Target, the DPH-type MB domain of Candida glabrata diphthamide biosynthesis protein 4: GLDEFNLDEFEFNEEKLEYVMTCPRCQSGGGFVLSEDMLEECIEDGLTESEEQGYQVLTQCTACSLWLKVNFF

Starting design, a 77-residue minibinder: NRILKRLEEIENELDEILEGIGNYSYKEATKALLKFARLVREYKKLSKEVKGYEKKLERYEKDARDFRRYVKELRRQ

The predicted pose of the binder on its target:
């Protein structure tokens, strides 16, 4: 499966209202970006809900195309 | 003072979110927690620019941890 991270490992950019994380593979500083709108859409869909993991969203590094699974709440 | 006014606005929003505890569905609680966490981060940043907010910040940070636990409990249901 995909590498998994928790939203707590992301930094929050208050200007853009986005969670950002440096890509662990290519070291791009803004490689992964999750907007609050994306997270709210994930919650509304309910399709990725898991009792053990909470909500899950997939995101891709904009530089090297690595995919991650991000768990939140 | 603009910082103090914003801190007060955040306090009001945080307190309002907390008053909903006990009445949220899991989906609602998750959305509320997302907003709560963002507001606590902003509160923390602004509280460093003034004096006298350390105890209030500590209280809201504890509330954030408690709220996270509450959401996990709703997830189990």

The site on the target combined hydrophobic residues, including Leu7, Phe12, Leu39, Ile43, Tyr55 and Phe73, with acidic ones such as Asp8, Glu36, Glu40 and Glu44. All statements about structure and binding below rest on computation, not on experiment.

## Round 1

Tyr26Ile+Arg38Ile+Lys45Tyr altered helix 2 of the starting design, which had no reliable modelled pose from which to read contacts. Binding after these replacements was predicted to be worse than that of the starting design, and they were dropped. The variant could not be placed reliably either, so no contact explained the result.

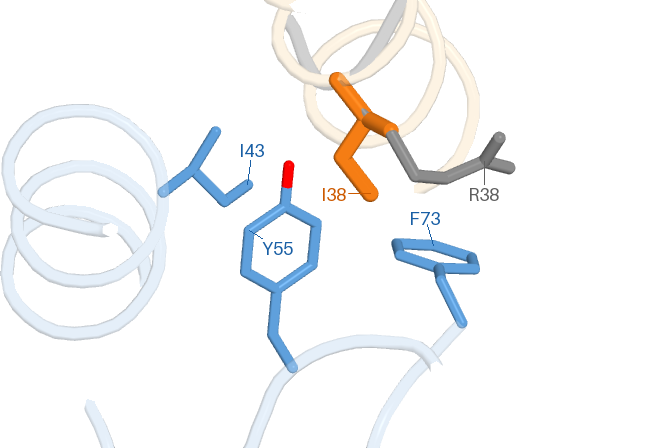
Arg38Ile, with the old binder laid onto the new pose, showing the old side chain in gray, the new in orange, and target Ile43, Tyr55 and Phe73 in blue. The close-ups each come from a single predicted structure, whose polar contacts are dashed; a bond that most other predictions lack is treated as absent in the text.

## Round 2

Thr30Ser+Leu33Trp+Val71Ile changed two residues in helix 2 and one in helix 3, none with assignable contacts. According to the prediction, this variant may well have bound slightly more tightly than the starting design, and it became the best design so far. A pose emerged in which all three new side chains lay against target Phe73, with binder Ser30 also meeting target Ile43 and Tyr55. The larger tryptophan and isoleucine plausibly formed a hydrophobic seat for Phe73, although no single replacement could be credited.

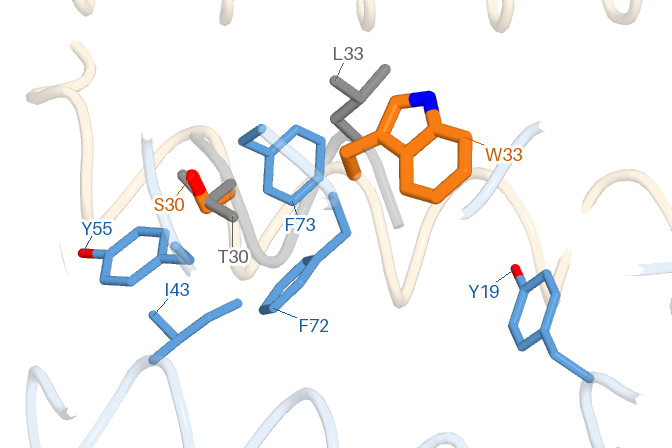
Thr30Ser+Leu33Trp with target Tyr19, Ile43, Tyr55, Phe72 and Phe73.

## Round 3

Arg75Thr replaced a loop arginine that touched target Gln53, Gly54 and Phe73 and hydrogen-bonded to the Phe73 backbone. Relative to the best design so far, the variant was predicted to bind about the same, and it was not kept. The threonine only grazed target Glu51, Glu52 and Gly54. Binder Lys27 stopped packing against target Glu44, while binder Lys72 reached target Phe73, perhaps offsetting the losses.

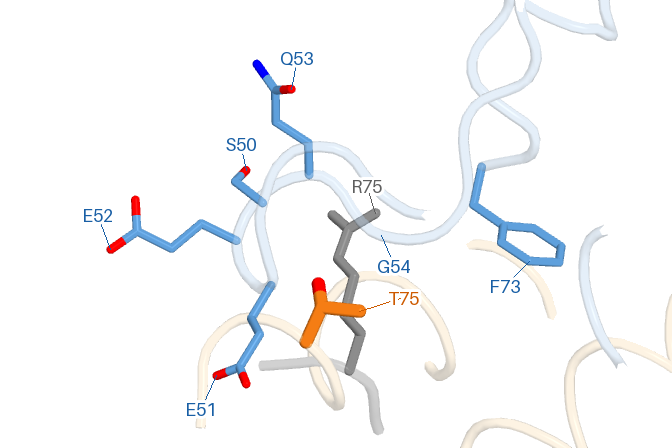
Arg75Thr with target Ser50 through Gly54 and Phe73.

## Round 4

Tyr26Asn+Trp33Tyr+Ile71Leu changed three residues resting on target Phe73, the first of which also touched target Tyr55. Applied to this binder, the set yielded predicted binding roughly equivalent to that of the best design so far and was not adopted. Binder Tyr33 and Leu71 still met Phe73, whereas binder Asn26 merely brushed target Glu49. Elsewhere, binder Arg38 gained a salt bridge to target Glu40, and hydrogen bonds to target Asn6 and Tyr19 disappeared. Gains and losses may have balanced.

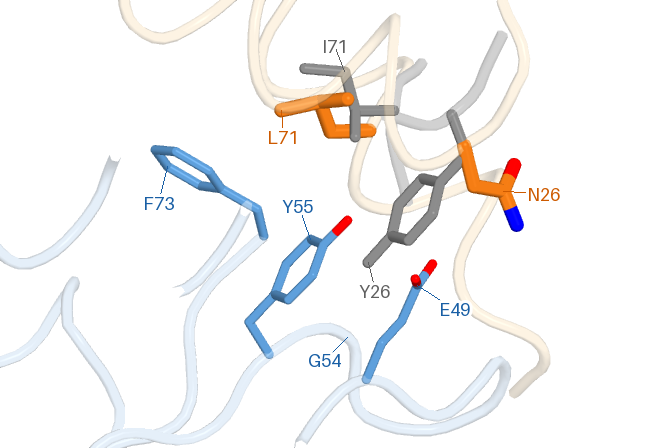
Tyr26Asn+Ile71Leu with target Glu49, Gly54, Tyr55 and Phe73.

## Round 5

Lys27Phe replaced a helix 2 lysine that lay against target Ile43 and Glu44 and hydrogen-bonded to the Glu44 backbone. Predicted binding after the replacement was worse than that of the best design so far, so the lysine stayed. The binder no longer had a dependable pose. A flexible, positive side chain probably suited this acidic edge of the site better than a rigid nonpolar ring.

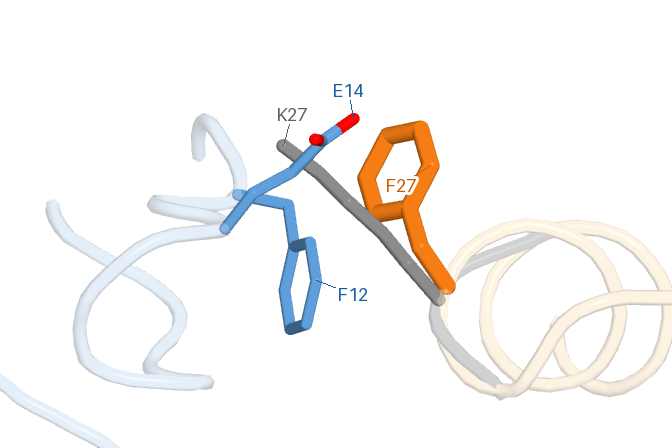
Lys27Phe, with the old binder laid onto the new pose, and target Phe12 and Glu14.

## Round 6

Arg41Lys changed a helix 2 residue that contacted target Phe12 and Tyr19 and hydrogen-bonded to the latter. As modelled, this variant may well have bound less tightly than the best design so far, and it was discarded. Its placement became uncertain even though the charge was preserved. This suggested a role for arginine's longer reach or its flat guanidinium group, which can lie against aromatic rings while donating hydrogen bonds.

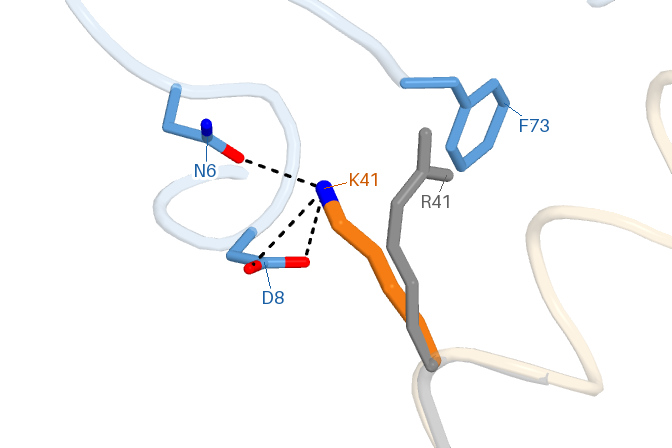
Arg41Lys, with the old binder laid onto the new pose, and target Asn6, Asp8 and Phe73.

## Round 7

Arg68Asp reversed a charge in helix 3. The arginine had formed a salt bridge with target Asp8, hydrogen-bonded to target Asn6 and the Phe72 backbone, and touched target Phe73. Relative to the best design so far, the variant was predicted to bind better, and it was carried forward. The aspartate sat near the like charge of target Asp8, an arrangement that is normally repulsive, so the contacts did not explain the gain.

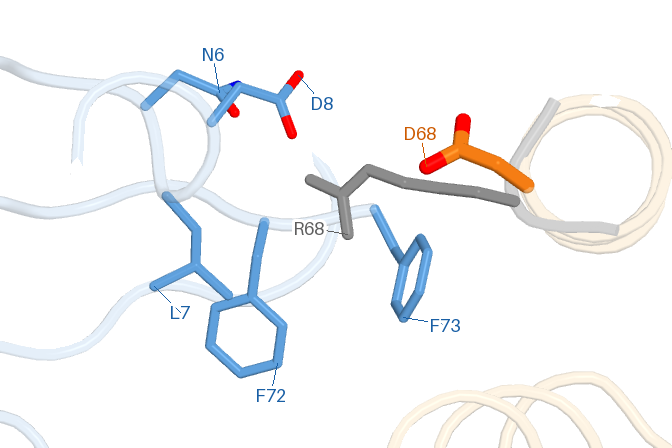
Arg68Asp with target Asn6, Leu7, Asp8, Phe72 and Phe73.

## Round 8

Arg75Thr was tried on the Asp68 design, where the arginine contacted target Glu51 and Phe73 and hydrogen-bonded to both backbones. Applied here, it yielded a predicted looser binder than the best design so far and was rejected. The threonine made only glancing contact with target Gln53 and Gly54. Binder Tyr26 also lost its hydrogen bond to the target Phe73 backbone. New contacts, including a salt bridge from binder Arg41 to target Glu36, apparently did not compensate.

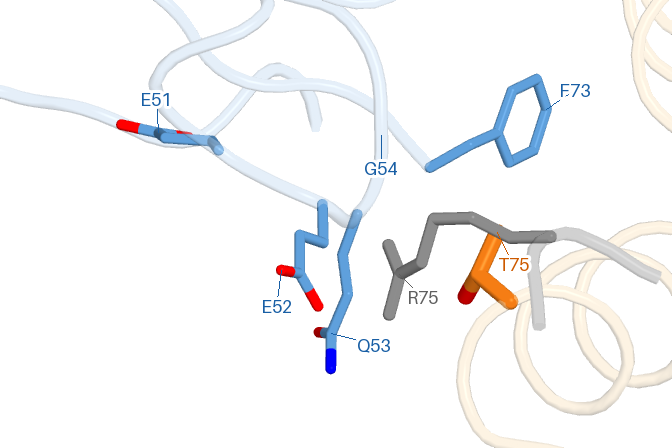
Arg75Thr with target Glu51 through Gly54 and Phe73.

## Round 9

Ala29Leu+Asp68Arg+Arg69Glu returned arginine to the position near target Asp8 and changed two residues that had no persistent target contact. Computed binding after these replacements was slightly better than that of the best design so far, and all three were kept. Binder Arg68 recovered its interactions with target Asn6, Asp8, Phe72 and Phe73, while binder Leu29 and Glu69 made no lasting contact. Among other shifts, binder Trp33 reached target Leu7 and binder Arg41 paired with target Glu36. Restored charge pairing could not simply be credited, because aspartate had outperformed arginine in round 7; the accompanying replacements may have acted indirectly.

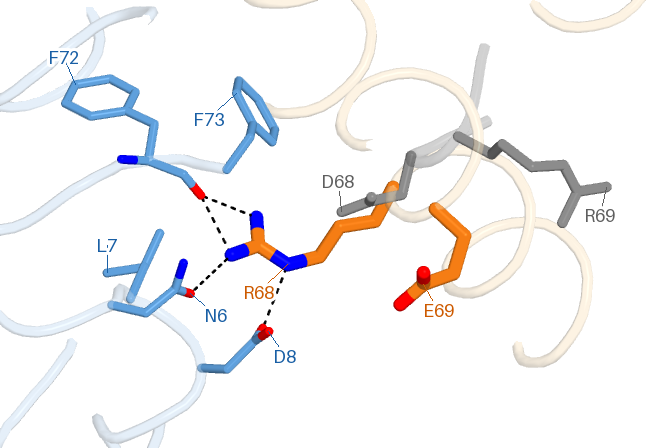
Asp68Arg+Arg69Glu with target Asn6, Leu7, Asp8, Phe72 and Phe73.

## Round 10

Trp33Tyr+Leu34Phe+Ile71Leu altered three hydrophobic contacts. The tryptophan had touched target Leu7 and Phe73, the leucine target Leu39, Glu40 and Ile43, and the isoleucine target Phe73. By the prediction, this variant may well have bound far less tightly than the best design so far, and it was dropped. No trustworthy pose remained. Because Trp33Tyr and Ile71Leu had been tolerated in round 4, crowding by binder Phe34 was a plausible cause, though it was never tested alone and the background differed.

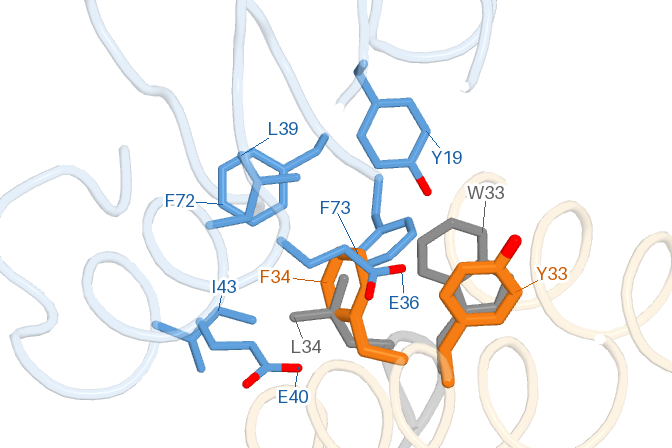
Trp33Tyr+Leu34Phe with target Tyr19, Glu36, Leu39, Glu40, Ile43, Phe72 and Phe73.

## Round 11

Lys27Ile+Ser30Phe+Arg75Gln replaced a lysine salt-bridged to target Glu44, a serine lying against target Ile43, Tyr55 and Phe73, and an arginine hydrogen-bonded to the target Gln53 and Phe73 backbones. Relative to the best design so far, the variant was expected to bind far worse and was not retained. It lacked a well-defined pose. A phenyl ring may not have fitted the serine's space, and the lost positive charges may also have mattered on this acidic target.

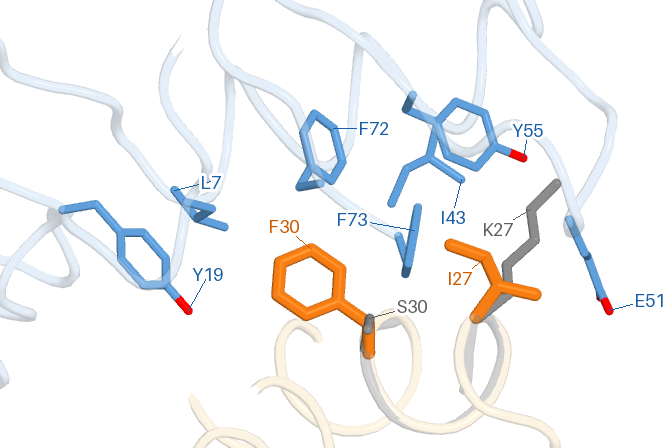
Lys27Ile+Ser30Phe, with the old binder laid onto the new pose, and target residues including Ile43, Tyr55 and Phe73.

## Round 12

Arg41Tyr+Arg68Ile+Arg75Thr replaced three arginines. The first had engaged target Phe12 and Glu36, the second target Asn6, Asp8, Phe72 and Phe73, and the third target Gln53, Gly54 and Phe73. Applied together, the replacements yielded a binder predicted to be far looser than the best design so far, and they were discarded. The variant could not be positioned with confidence. Removing so much positive charge at once probably weakened attraction to the acidic surface, although the individual effects were not separable.

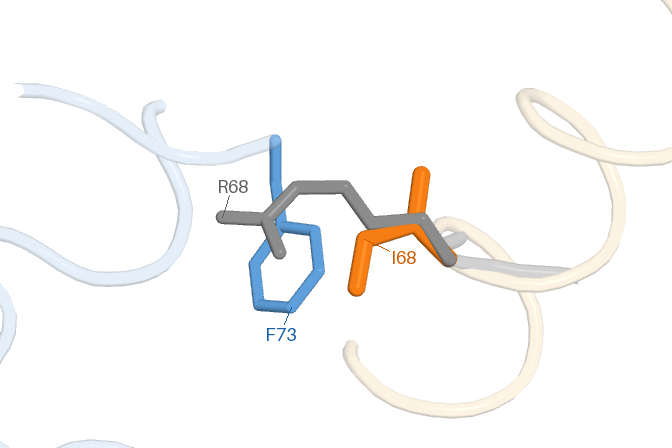
Arg68Ile, with the old binder laid onto the new pose, and target Phe73.

## Round 13

Trp33Asp+Arg41Phe+Arg68Gly changed the tryptophan against target Leu7 and Phe73 and the arginines paired with target Glu36 and Asp8. Modelled binding after these replacements was far worse than that of the best design so far, and none was kept. The pose was again unresolved. Possible causes included a carboxylate placed against hydrophobic residues, the loss of salt bridges, and glycine's tendency to destabilize helices.

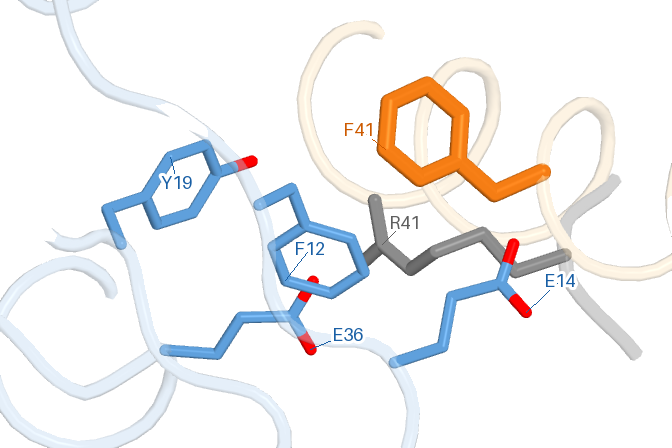
Arg41Phe with target Phe12, Glu14, Tyr19 and Glu36.

## Round 14

Tyr26Arg replaced a helix 2 tyrosine that rested on target Gly54 and Tyr55. Taken alone, the variant was predicted to bind far less tightly than the best design so far, so the tyrosine remained. No reliable pose was found, and added positive charge was evidently not enough to suit this target. Since asparagine had been tolerated here within the round 4 combination, arginine's length or charge may have mattered as much as the missing ring.

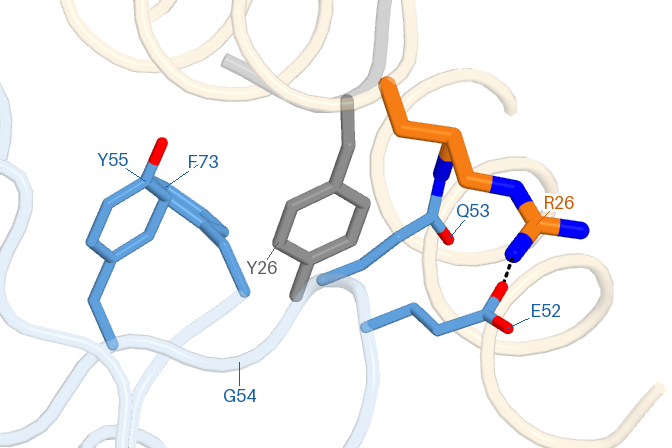
Tyr26Arg with target Glu52 through Tyr55 and Phe73.

## Round 15

Arg75Thr was applied to the round 9 design, in which the arginine touched target Gln53 and Gly54 and hydrogen-bonded to the target Gln53 and Phe73 backbones. Relative to the best design so far, the variant was predicted to bind better, and it was kept. The threonine only skimmed target Gln53, Gly54 and Phe73, so its own contacts did not account for the gain. The same replacement had been neutral in round 3 and unfavorable in round 8, suggesting that its effect depended on the surrounding sequence.

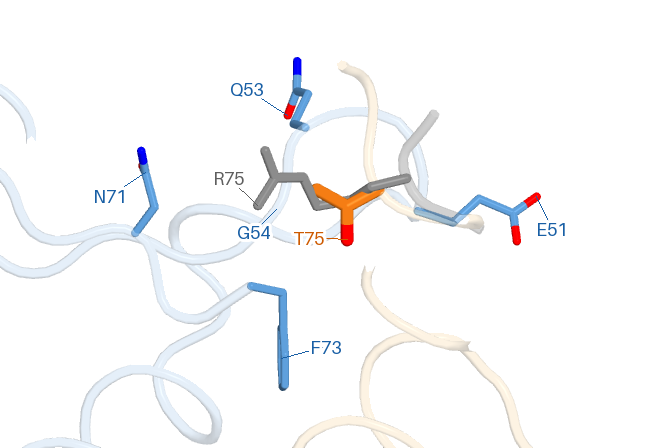
Arg75Thr with target Glu51, Gln53, Gly54, Asn71 and Phe73.

## Final design

The best design overall came from round 15: NRILKRLEEIENELDEILEGIGNYSYKELSKAWLKFARLVREYKKLSKEVKGYEKKLERYEKDARDFREYIKELTRQ

It carried Ala29Leu+Thr30Ser+Leu33Trp+Arg69Glu+Val71Ile+Arg75Thr and was predicted to bind far better than the starting design, with moderate confidence in the modelled interface.

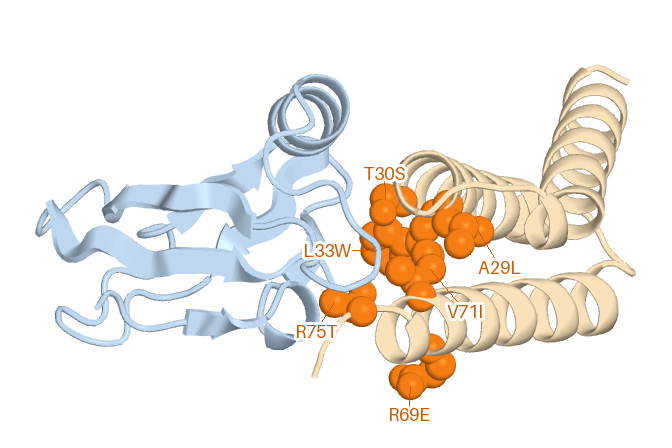
The final complex, with the target in pale blue, the binder in pale orange, and side chains that differ from the start as orange spheres.

## What the predictions favored

The predictions favored a binder that surrounded target Phe73 using helices 2 and 3. This involved a small residue at binder position 30, an aromatic at 33 and a branched aliphatic at 71, represented by serine, tryptophan and isoleucine. Binder Leu34 extended the packing to target Leu39 and Ile43, and binder Tyr26 covered target Glu51, Gly54 and Tyr55.

Around this center, they favored basic side chains facing the target's acids. Binder Lys27 and Lys31 met target Glu44, binder Arg41 joined target Phe12 and Glu36, and binder Arg68 and Lys72 paired with target Asp8. Binder Arg76 added a backbone hydrogen bond to target Glu52. Preferences at binder positions 68 and 75 were less settled, since aspartate once improved on Arg68 and Thr75 helped only in the last background.

The single replacements to avoid, by these predictions, were Tyr26Arg, Lys27Phe and even the conservative Arg41Lys. Bulky rings at binder positions 30 or 34, an acid at 33, and removal of several interface arginines together were also disfavored, although that evidence came only from combined replacements.